User: The target is a bacterial DUF3861 domain-containing protein.

Target sequence: MEKRINKYHIDLKELELIDGSMAGKNLSFEFENHDDLFKIFYLIKNKNLFEDEKTSLEFTLGLKLFTEVLIKNKNHPLFEDLSPAISEFMKKLKSY

Starting minibinder sequence: SNMTPEERLAYLKETFARILRIFEGKDSTDAFLQMLLDMFVFFHGASDAEEAELRKVLEAHKAQ

Structure prediction before any mutation:
Amino acid sequence: MEKRINKYHIDLKELELIDGSMAGKNLSFEFENHDDLFKIFYLIKNKNLFEDEKTSLEFTLGLKLFTEVLIKNKNHPLFEDLSPAISEFMKKLKSY
Amino acid sequence: SNMTPEERLAYLKETFARILRIFEGKDSTDAFLQMLLDMFVFFHGASDAEEAELRKVLEAHKAQ
């Protein structure tokens, strides 16, 4: 079986700042995931967890990026003892 | 969408088995492995029947 991985590019750009200063900063990076993230965006949107689509997009991207870092770094001290809580949260999401 | 239910299940089982091989280490806890299953089930939209089969994949992995 040939190795396959999905690759993504993220851009974050300042649009407006609360203090009114000039917005111009940006951050760009690439990351890989074995999952098809756009299928996951569609899955979560269709669960109707939130009243607006922007919240679903924010939730999905945040959840996927965080959990990928967590599983890739399972021995990092910050993640000690998180597994049961994450497991329970995922079960709640499935049943919701 | 072109997959039969049997082909989809085989795909899910193979993919989850690969995830287990990539992320599991000798010191992985049962809690970590259970978390991998629960994440995989949610992110792939696995049915209850598919989840039951994926649990068998996890138990077979743990027996090694």
């Amino acid at each position: 079986m040939e190795k396959r991985i999905n690759k993504y590019h993220i851009d974050l750009k300042e649009l407006e700042l609360i203090d009114g200063s000039m917005a111009g900063k940006n951050l760009s990076f690439e990351f890989e995931n074995h999952d098809d993230l756009f299928k996951i965006f569609y899955l979560i949107k269709n669960k109707n967890l939130f009243e607006d689509e922007k919240t679903s997009l924010e939730f999905t991207l945040g959840l996927k990026l965080f959990t990928e870092v967590l599983i890739k770094n399972k021995n990092h001290p910050l993640f000690e003892d998180l597994s049961p809580a994450i497991s329970e949260f995922m079960k709640k999401l499935k049943s919701y | 969408s072109n997959m039969t239910p049997e082909e989809r299940l085989a795909y899910l089982k193979e993919t989850f088995a690969r995830i287990l091989r990539i992320f599991e280490g000798k010191d992985s806890t049962d809690a970590f492995l259970q978390m991998l299953l629960d994440m995989f089930v949610f992110f792939h939209g696995a049915s209850d029947a598919e989840e039951a089969e994926l649990r068998k994949v996890l138990e077979a992995h743990k027996a090694q």

Reply: All structures and binding outcomes here are predicted, not measured.

User: Does Phe32→Tyr + Phe42→Val make this minibinder a better binder?

Reply: Yes, it is predicted to. On binder helix 2, Tyr32 keeps its packing against target Ile71 and Lys74 and adds a hydrogen bond to Ile71's backbone. The smaller Val42 gives up target Ile44 and Lys47 but retains Met90, Leu93 and Lys94. Either mutation could be responsible, and this candidate becomes the running best.

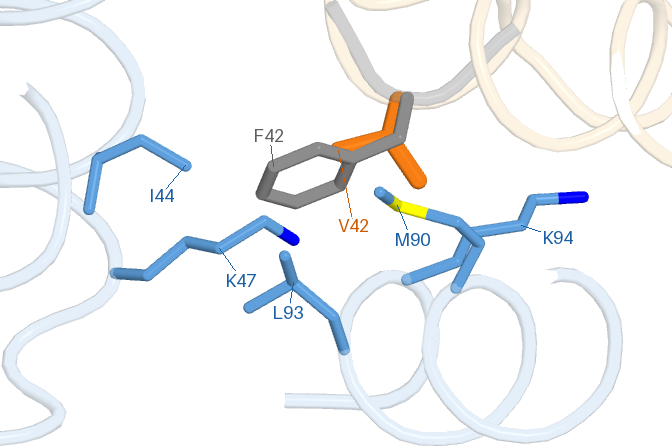
Phe42→Val beside target Met90, Leu93 and Lys94, with the old side chain gray, the new one orange and target residues blue. Only one of the repeated predictions is pictured each time, with dashes for its possible hydrogen bonds; some don't hold up in repeat predictions, and the text doesn't count them.

User: What's the verdict on Ile19→Phe + Ile22→Glu?

Reply: Favourable: predicted binding improves. On binder helix 1, position 19 shifts from target His34 to the hydrophobic Ile71. Position 22, previously without a steady partner, forms a salt bridge with target Lys3 and a hydrogen bond to His34. Both mutations carry forward.

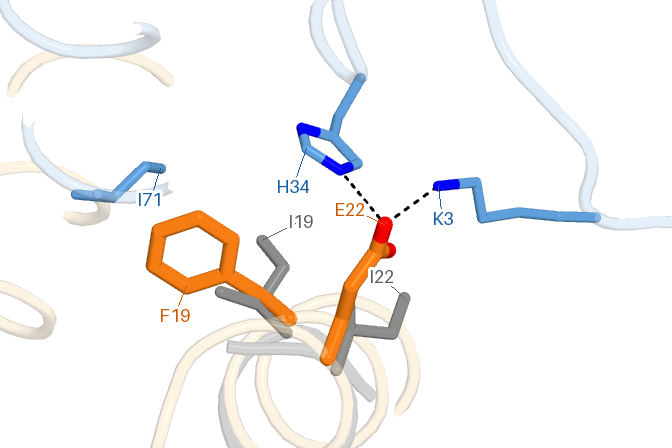
Ile19→Phe + Ile22→Glu with target Lys3, His34 and Ile71.

User: Does the Glu24→Gly + Gln34→Glu variant outperform the running best at binding?

Reply: Yes, it outperforms in the prediction. Binder loop position 24 has no steady contact either way, while position 34 on helix 2 goes from grazing target Ser87 and Lys91 to grazing only Ser87. Binder Asp27 gains a hydrogen bond to target Asn75, but the mutated residues' own contacts don't explain the improvement. Both join the running best.

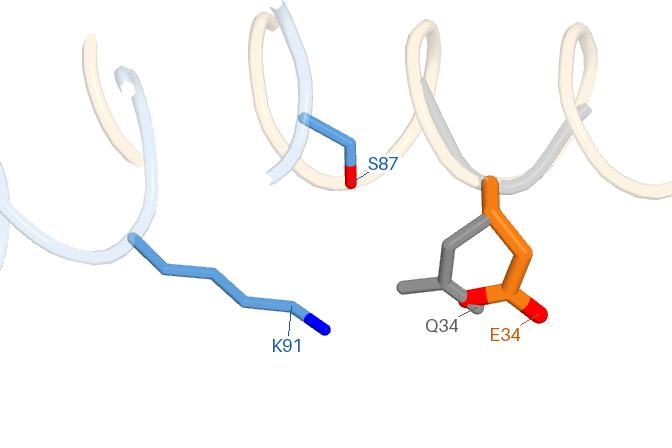
Gln34→Glu with target Ser87 and Lys91.

User: Would Asp38→Lys + Met39→Trp be considered an affinity-maturing change?

Reply: No, it sharply erodes predicted affinity. On binder helix 2, Lys38 loses aspartate's hydrogen bond to target Ser87 and its contact with Lys91. Trp39 keeps methionine's target partners Thr67, Ile71 and Met90, adding Lys64 and Glu68. Repulsion from Lys91 or tryptophan's bulk may outweigh those additions, and neither mutation is kept.

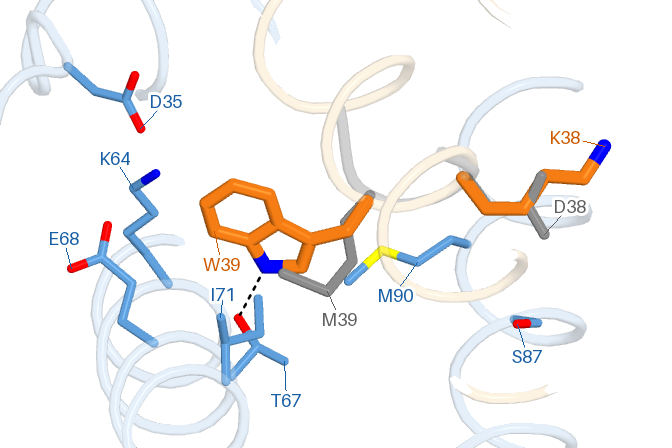
Asp38→Lys + Met39→Trp with target Thr67, Ile71, Ser87 and Met90.

User: Does Phe19→Tyr + Val42→Tyr make a better binder?

Reply: No, a worse one, as modelled. Binder Tyr19 leaves target Ile71 for His34 and a hydrogen bond to Asp35. Tyr42 adds target Ile44 to valine's contacts, and binder Phe23 loses target Lys72. Lost hydrophobic packing at 19 or excess bulk at 42 could be the cost.

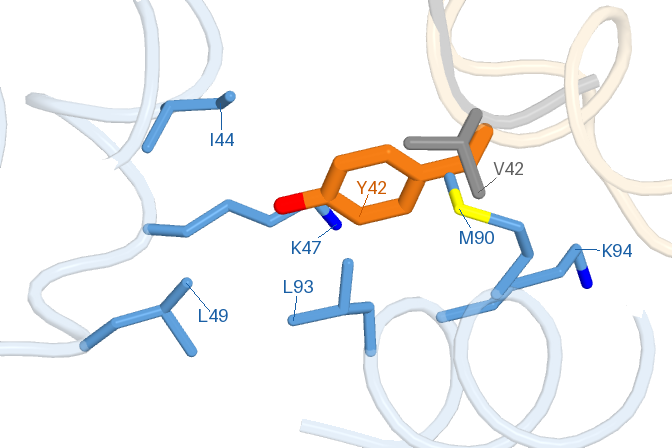
Val42→Tyr with target Ile44, Met90, Leu93 and Lys94.

User: What's the verdict on Phe23→Met + Val41→Trp?

Reply: Unfavourable, with weaker predicted binding. Met23, on binder helix 1, keeps target Ile71 and Lys72 and adds His34. Trp41, on helix 2, reaches target Lys91 as well as Lys94. However, binder Asp48 and Glu51 lose their salt bridges to Lys94, which may matter, as may the missing ring at 23.

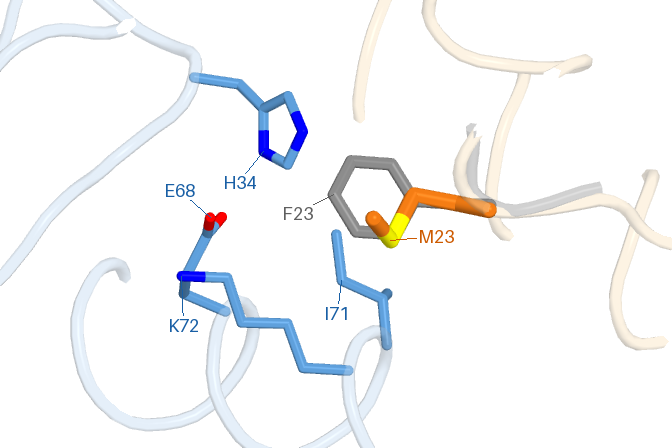
Phe23→Met with target His34, Ile71 and Lys72.

User: Does Phe23→Tyr + Ala31→Glu outperform the running best?

Reply: No, they are predicted to perform alike. Binder Tyr23 preserves aromatic packing against target Ile71 and Lys72 and adds His34. Glu31, on helix 2, rests against target Pro84 as alanine does. Both seem tolerated, but the running best stays.

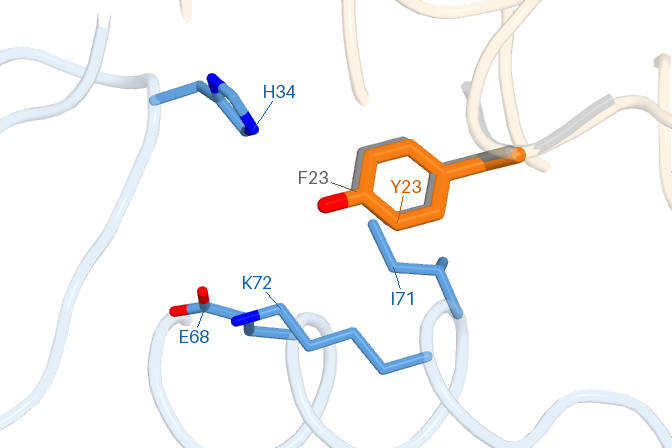
Phe23→Tyr with target His34, Ile71 and Lys72.

User: Would Tyr32→Glu + Val42→Glu count as affinity-maturing?

Reply: No, it erodes computed affinity. Binder Glu32 loses the hydrogen bond to target Ile71 and only brushes Lys74 and Ser83. Glu42 keeps valine's contacts, adding a salt bridge to target Lys47 and a hydrogen bond to Lys94's backbone. These may not repay losing tyrosine or placing a charge beside hydrophobic residues.

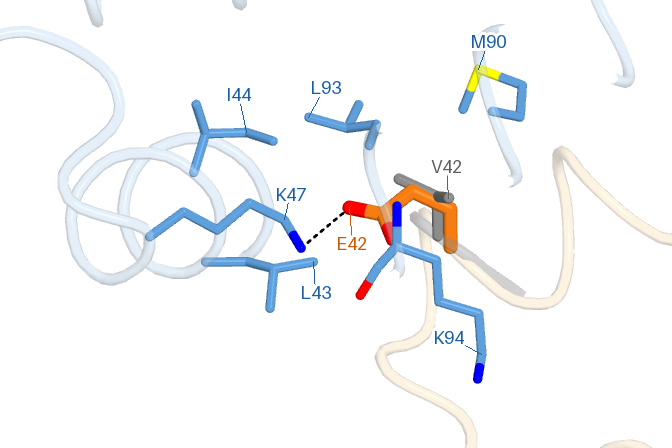
Val42→Glu with target Lys47, Met90, Leu93 and Lys94.

User: Does Arg18→Trp + Asp38→Gln make a better binder?

Reply: No, predicted binding is about the same. On binder helix 1, Trp18 replaces a like-charge encounter with target Arg4 by packing against Arg4 and His34. Gln38 still touches target Ser87 and Lys91, while the hydrogen bond to Ser87 passes to binder Met35's backbone. The effects may be small or may cancel, and neither mutation is kept.

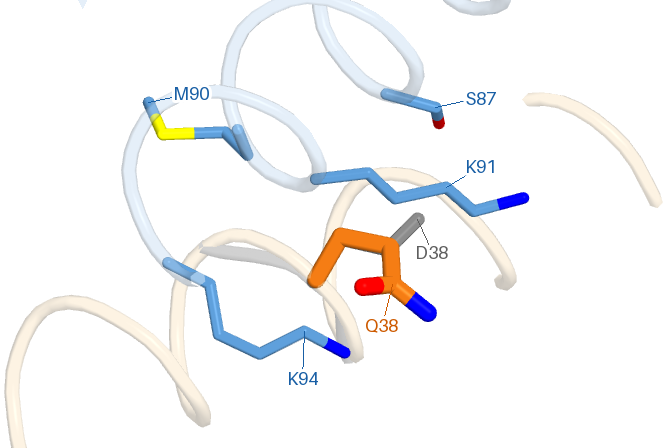
Asp38→Gln with target Ser87 and Lys91.

User: What's the verdict on Ser28→Tyr + Tyr32→Asn?

Reply: Unfavourable: modelled binding weakens. In the binder loop, Tyr28 lies against target Lys74, which serine only skims. Asn32 hydrogen-bonds to target Ser83 but abandons Ile71 and Lys74. Together with the Glu32 candidate, this suggests that a small polar residue is a poor substitute for the ring at 32.

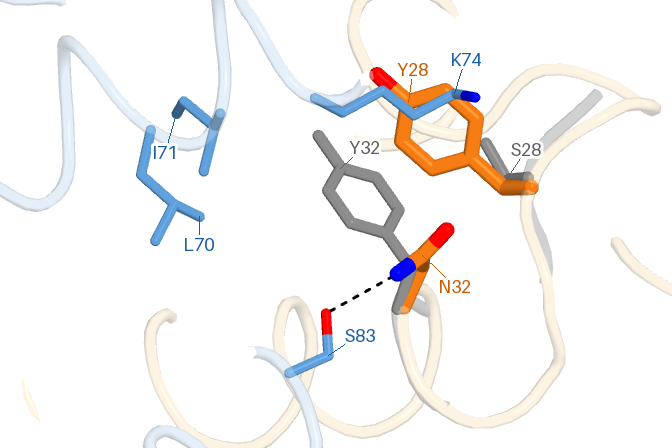
Ser28→Tyr + Tyr32→Asn with target Ile71, Lys74 and Ser83.

User: Does Phe43→Arg + Glu51→Ser outperform the running best?

Reply: No, it is predicted to underperform by a wide margin. Phe43, on binder helix 2, nestles among target Ile40, Leu63, Lys64 and Met90. Arginine trades that for a salt bridge with target Asp35 and sits near the like-charged Lys64. On helix 3, Ser51 loses the salt bridge to target Lys94. Vacating the hydrophobic patch probably hurts, though both mutations may contribute.

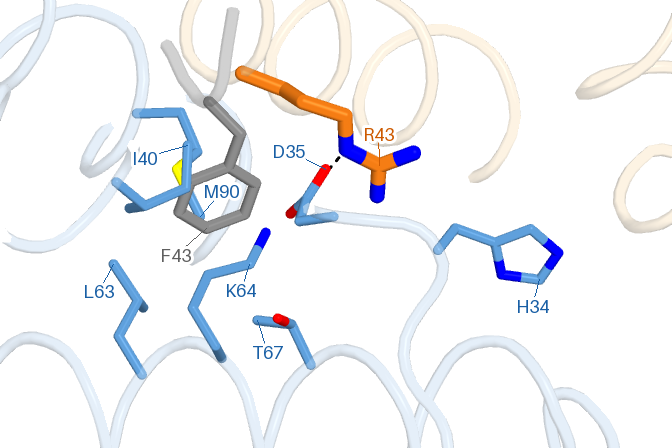
Phe43→Arg with target Asp35, Ile40, Leu63, Lys64 and Met90.

User: Would Ala31→His + Met35→Lys be considered affinity-maturing?

Reply: No, predicted affinity falls steeply. In the running best, binder Ala31 meets target Pro84, and Met35, also on helix 2, lies against target Leu70, Ser83 and Ile86. This candidate cannot be placed reliably, so its contacts are unknown. Burying lysine's charge in methionine's largely nonpolar site is one plausible cause.

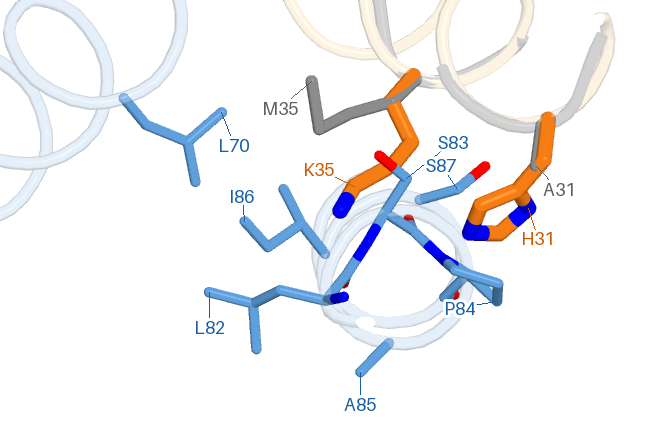
Ala31→His + Met35→Lys, laid onto the earlier design's pose, with target Leu70, Ser83, Pro84 and Ile86.

User: Does Arg18→Asp + Met35→Asn make a better binder?

Reply: No, a worse one by prediction. Binder Asp18 removes the like charge near target Arg4 but finds no steady partner. Asn35 keeps target Ser83 and Ile86, and its backbone hydrogen-bonds to Ser87, yet it no longer reaches Leu70. That lost hydrophobic contact may be the cost.

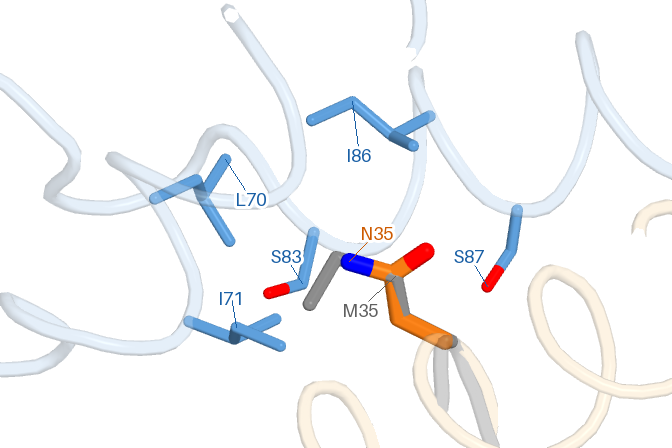
Met35→Asn with target Leu70, Ser83, Ile86 and Ser87.

User: What's the verdict on Phe23→Leu + His44→Leu?

Reply: Unfavourable, with weaker binding expected. Binder Leu23 keeps target Ile71 and makes a backbone hydrogen bond to Lys74, but loses Lys72. Position 44, on helix 2, makes only glancing contact before and after, so losing the ring at 23 is the likelier cause, though it isn't isolated.

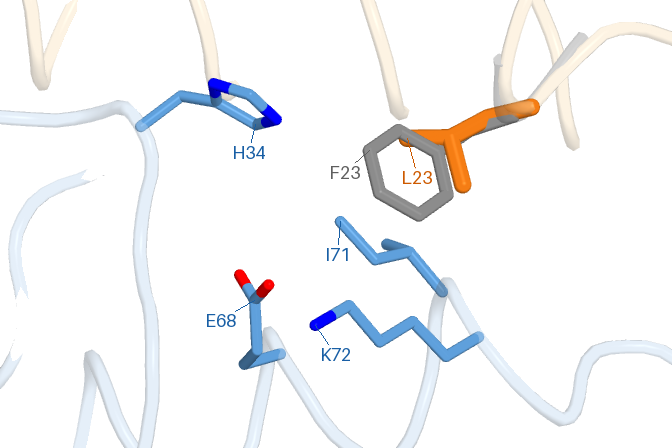
Phe23→Leu with target Ile71 and Lys72.

User: Does Phe23→Leu + Met35→Asn outperform the running best?

Reply: No, it falls far short in the prediction. Binder Leu23 again loses target Lys72, and Asn35 loses target Leu70, despite new hydrogen bonds to Lys74 and Ser87. The drop is larger than when either mutation has its other partner, suggesting that the packing losses compound.

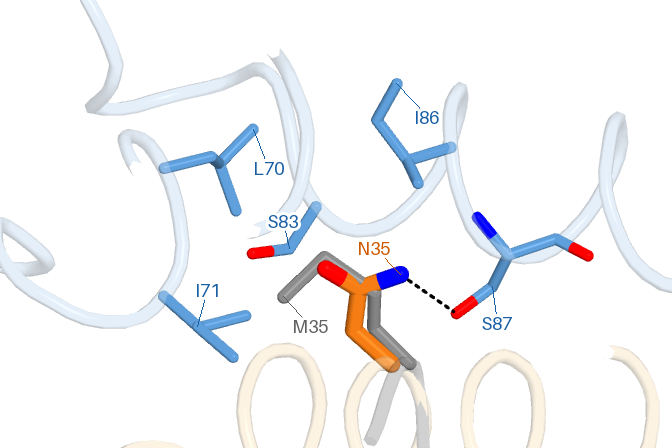
Met35→Asn with target Leu70, Ile71, Ser83, Ile86 and Ser87.

User: Would Asp38→Thr + His44→Arg count as affinity-maturing?

Reply: No, it erodes modelled affinity. Binder Thr38 adds contact with target Met90 but loses the hydrogen bond to Ser87 and the negative charge beside Lys91. Arg44 turns a faint contact with target Asp35 into a salt bridge. With further polar contacts gained elsewhere, the interface doesn't clearly explain the decline.

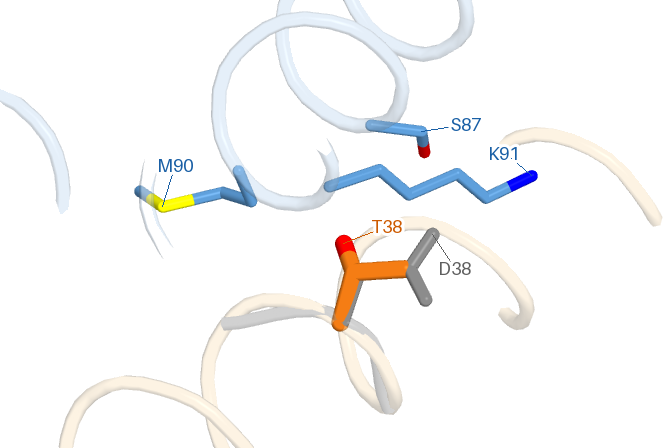
Asp38→Thr with target Ser87, Met90 and Lys91.

User: Does Asp38→Glu + Gly45→Phe make a better binder?

Reply: No, it is computed to be worse. Binder Glu38 keeps target Ser87 and Lys91 without aspartate's hydrogen bond, but so does Gln38 in a neutral candidate. Phe45 packs against target Leu43 and Ile44, where glycine only grazes Leu43. That binder loop may need glycine's flexibility, which contacts alone cannot establish.

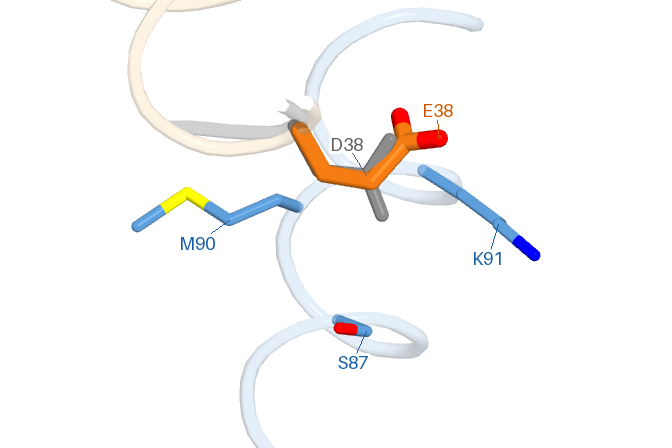
Asp38→Glu with target Ser87, Met90 and Lys91.

User: Which candidate is best overall?

Reply: The one carrying Ile19→Phe + Ile22→Glu + Glu24→Gly + Phe32→Tyr + Gln34→Glu + Phe42→Val. It is predicted to bind far better than the start, with a confidently modelled interface, although binder Glu22's earlier contacts do not persist in it.

Final sequence: SNMTPEERLAYLKETFARFLREFGGKDSTDAYLEMLLDMFVVFHGASDAEEAELRKVLEAHKAQ

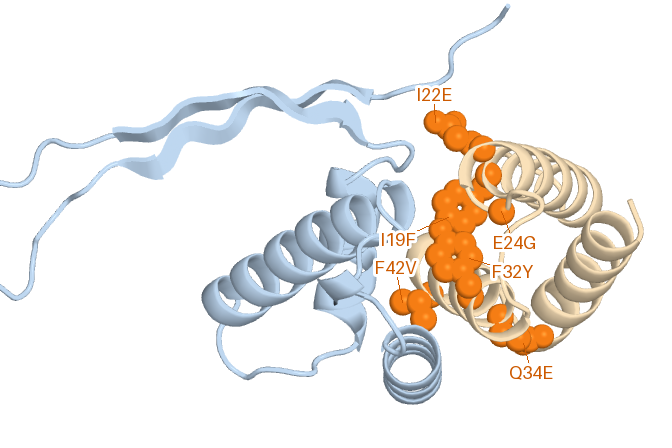
The whole final complex, with the target pale blue, the binder pale orange and side chains that differ from the start as orange spheres.

User: What does this target want from a binder?

Reply: The predictions favour a hydrophobic face on binder helix 2: Met35 against target Leu70 and Ile86, Met39 against Ile71 and Met90, a compact Val42 beside Leu93, and Phe43 against Ile40 and Leu63. They also favour aromatic rings at binder positions 19, 23 and 32 around target Ile71, with Tyr32 bonding to its backbone. Among the polar contacts, binder Asp27 pairs with target Lys74, Asp38 with Ser87, and Asp48 and Glu51 with Lys94.

Because the mutations come in pairs, single-position preferences remain inferences. The predictions argue against charged or small polar residues at binder positions 32, 35, 42 and 43, larger side chains at 39, 41 and 42, and losing the ring at 23. New salt bridges and hydrogen bonds do not appear to make up for disrupting that hydrophobic face.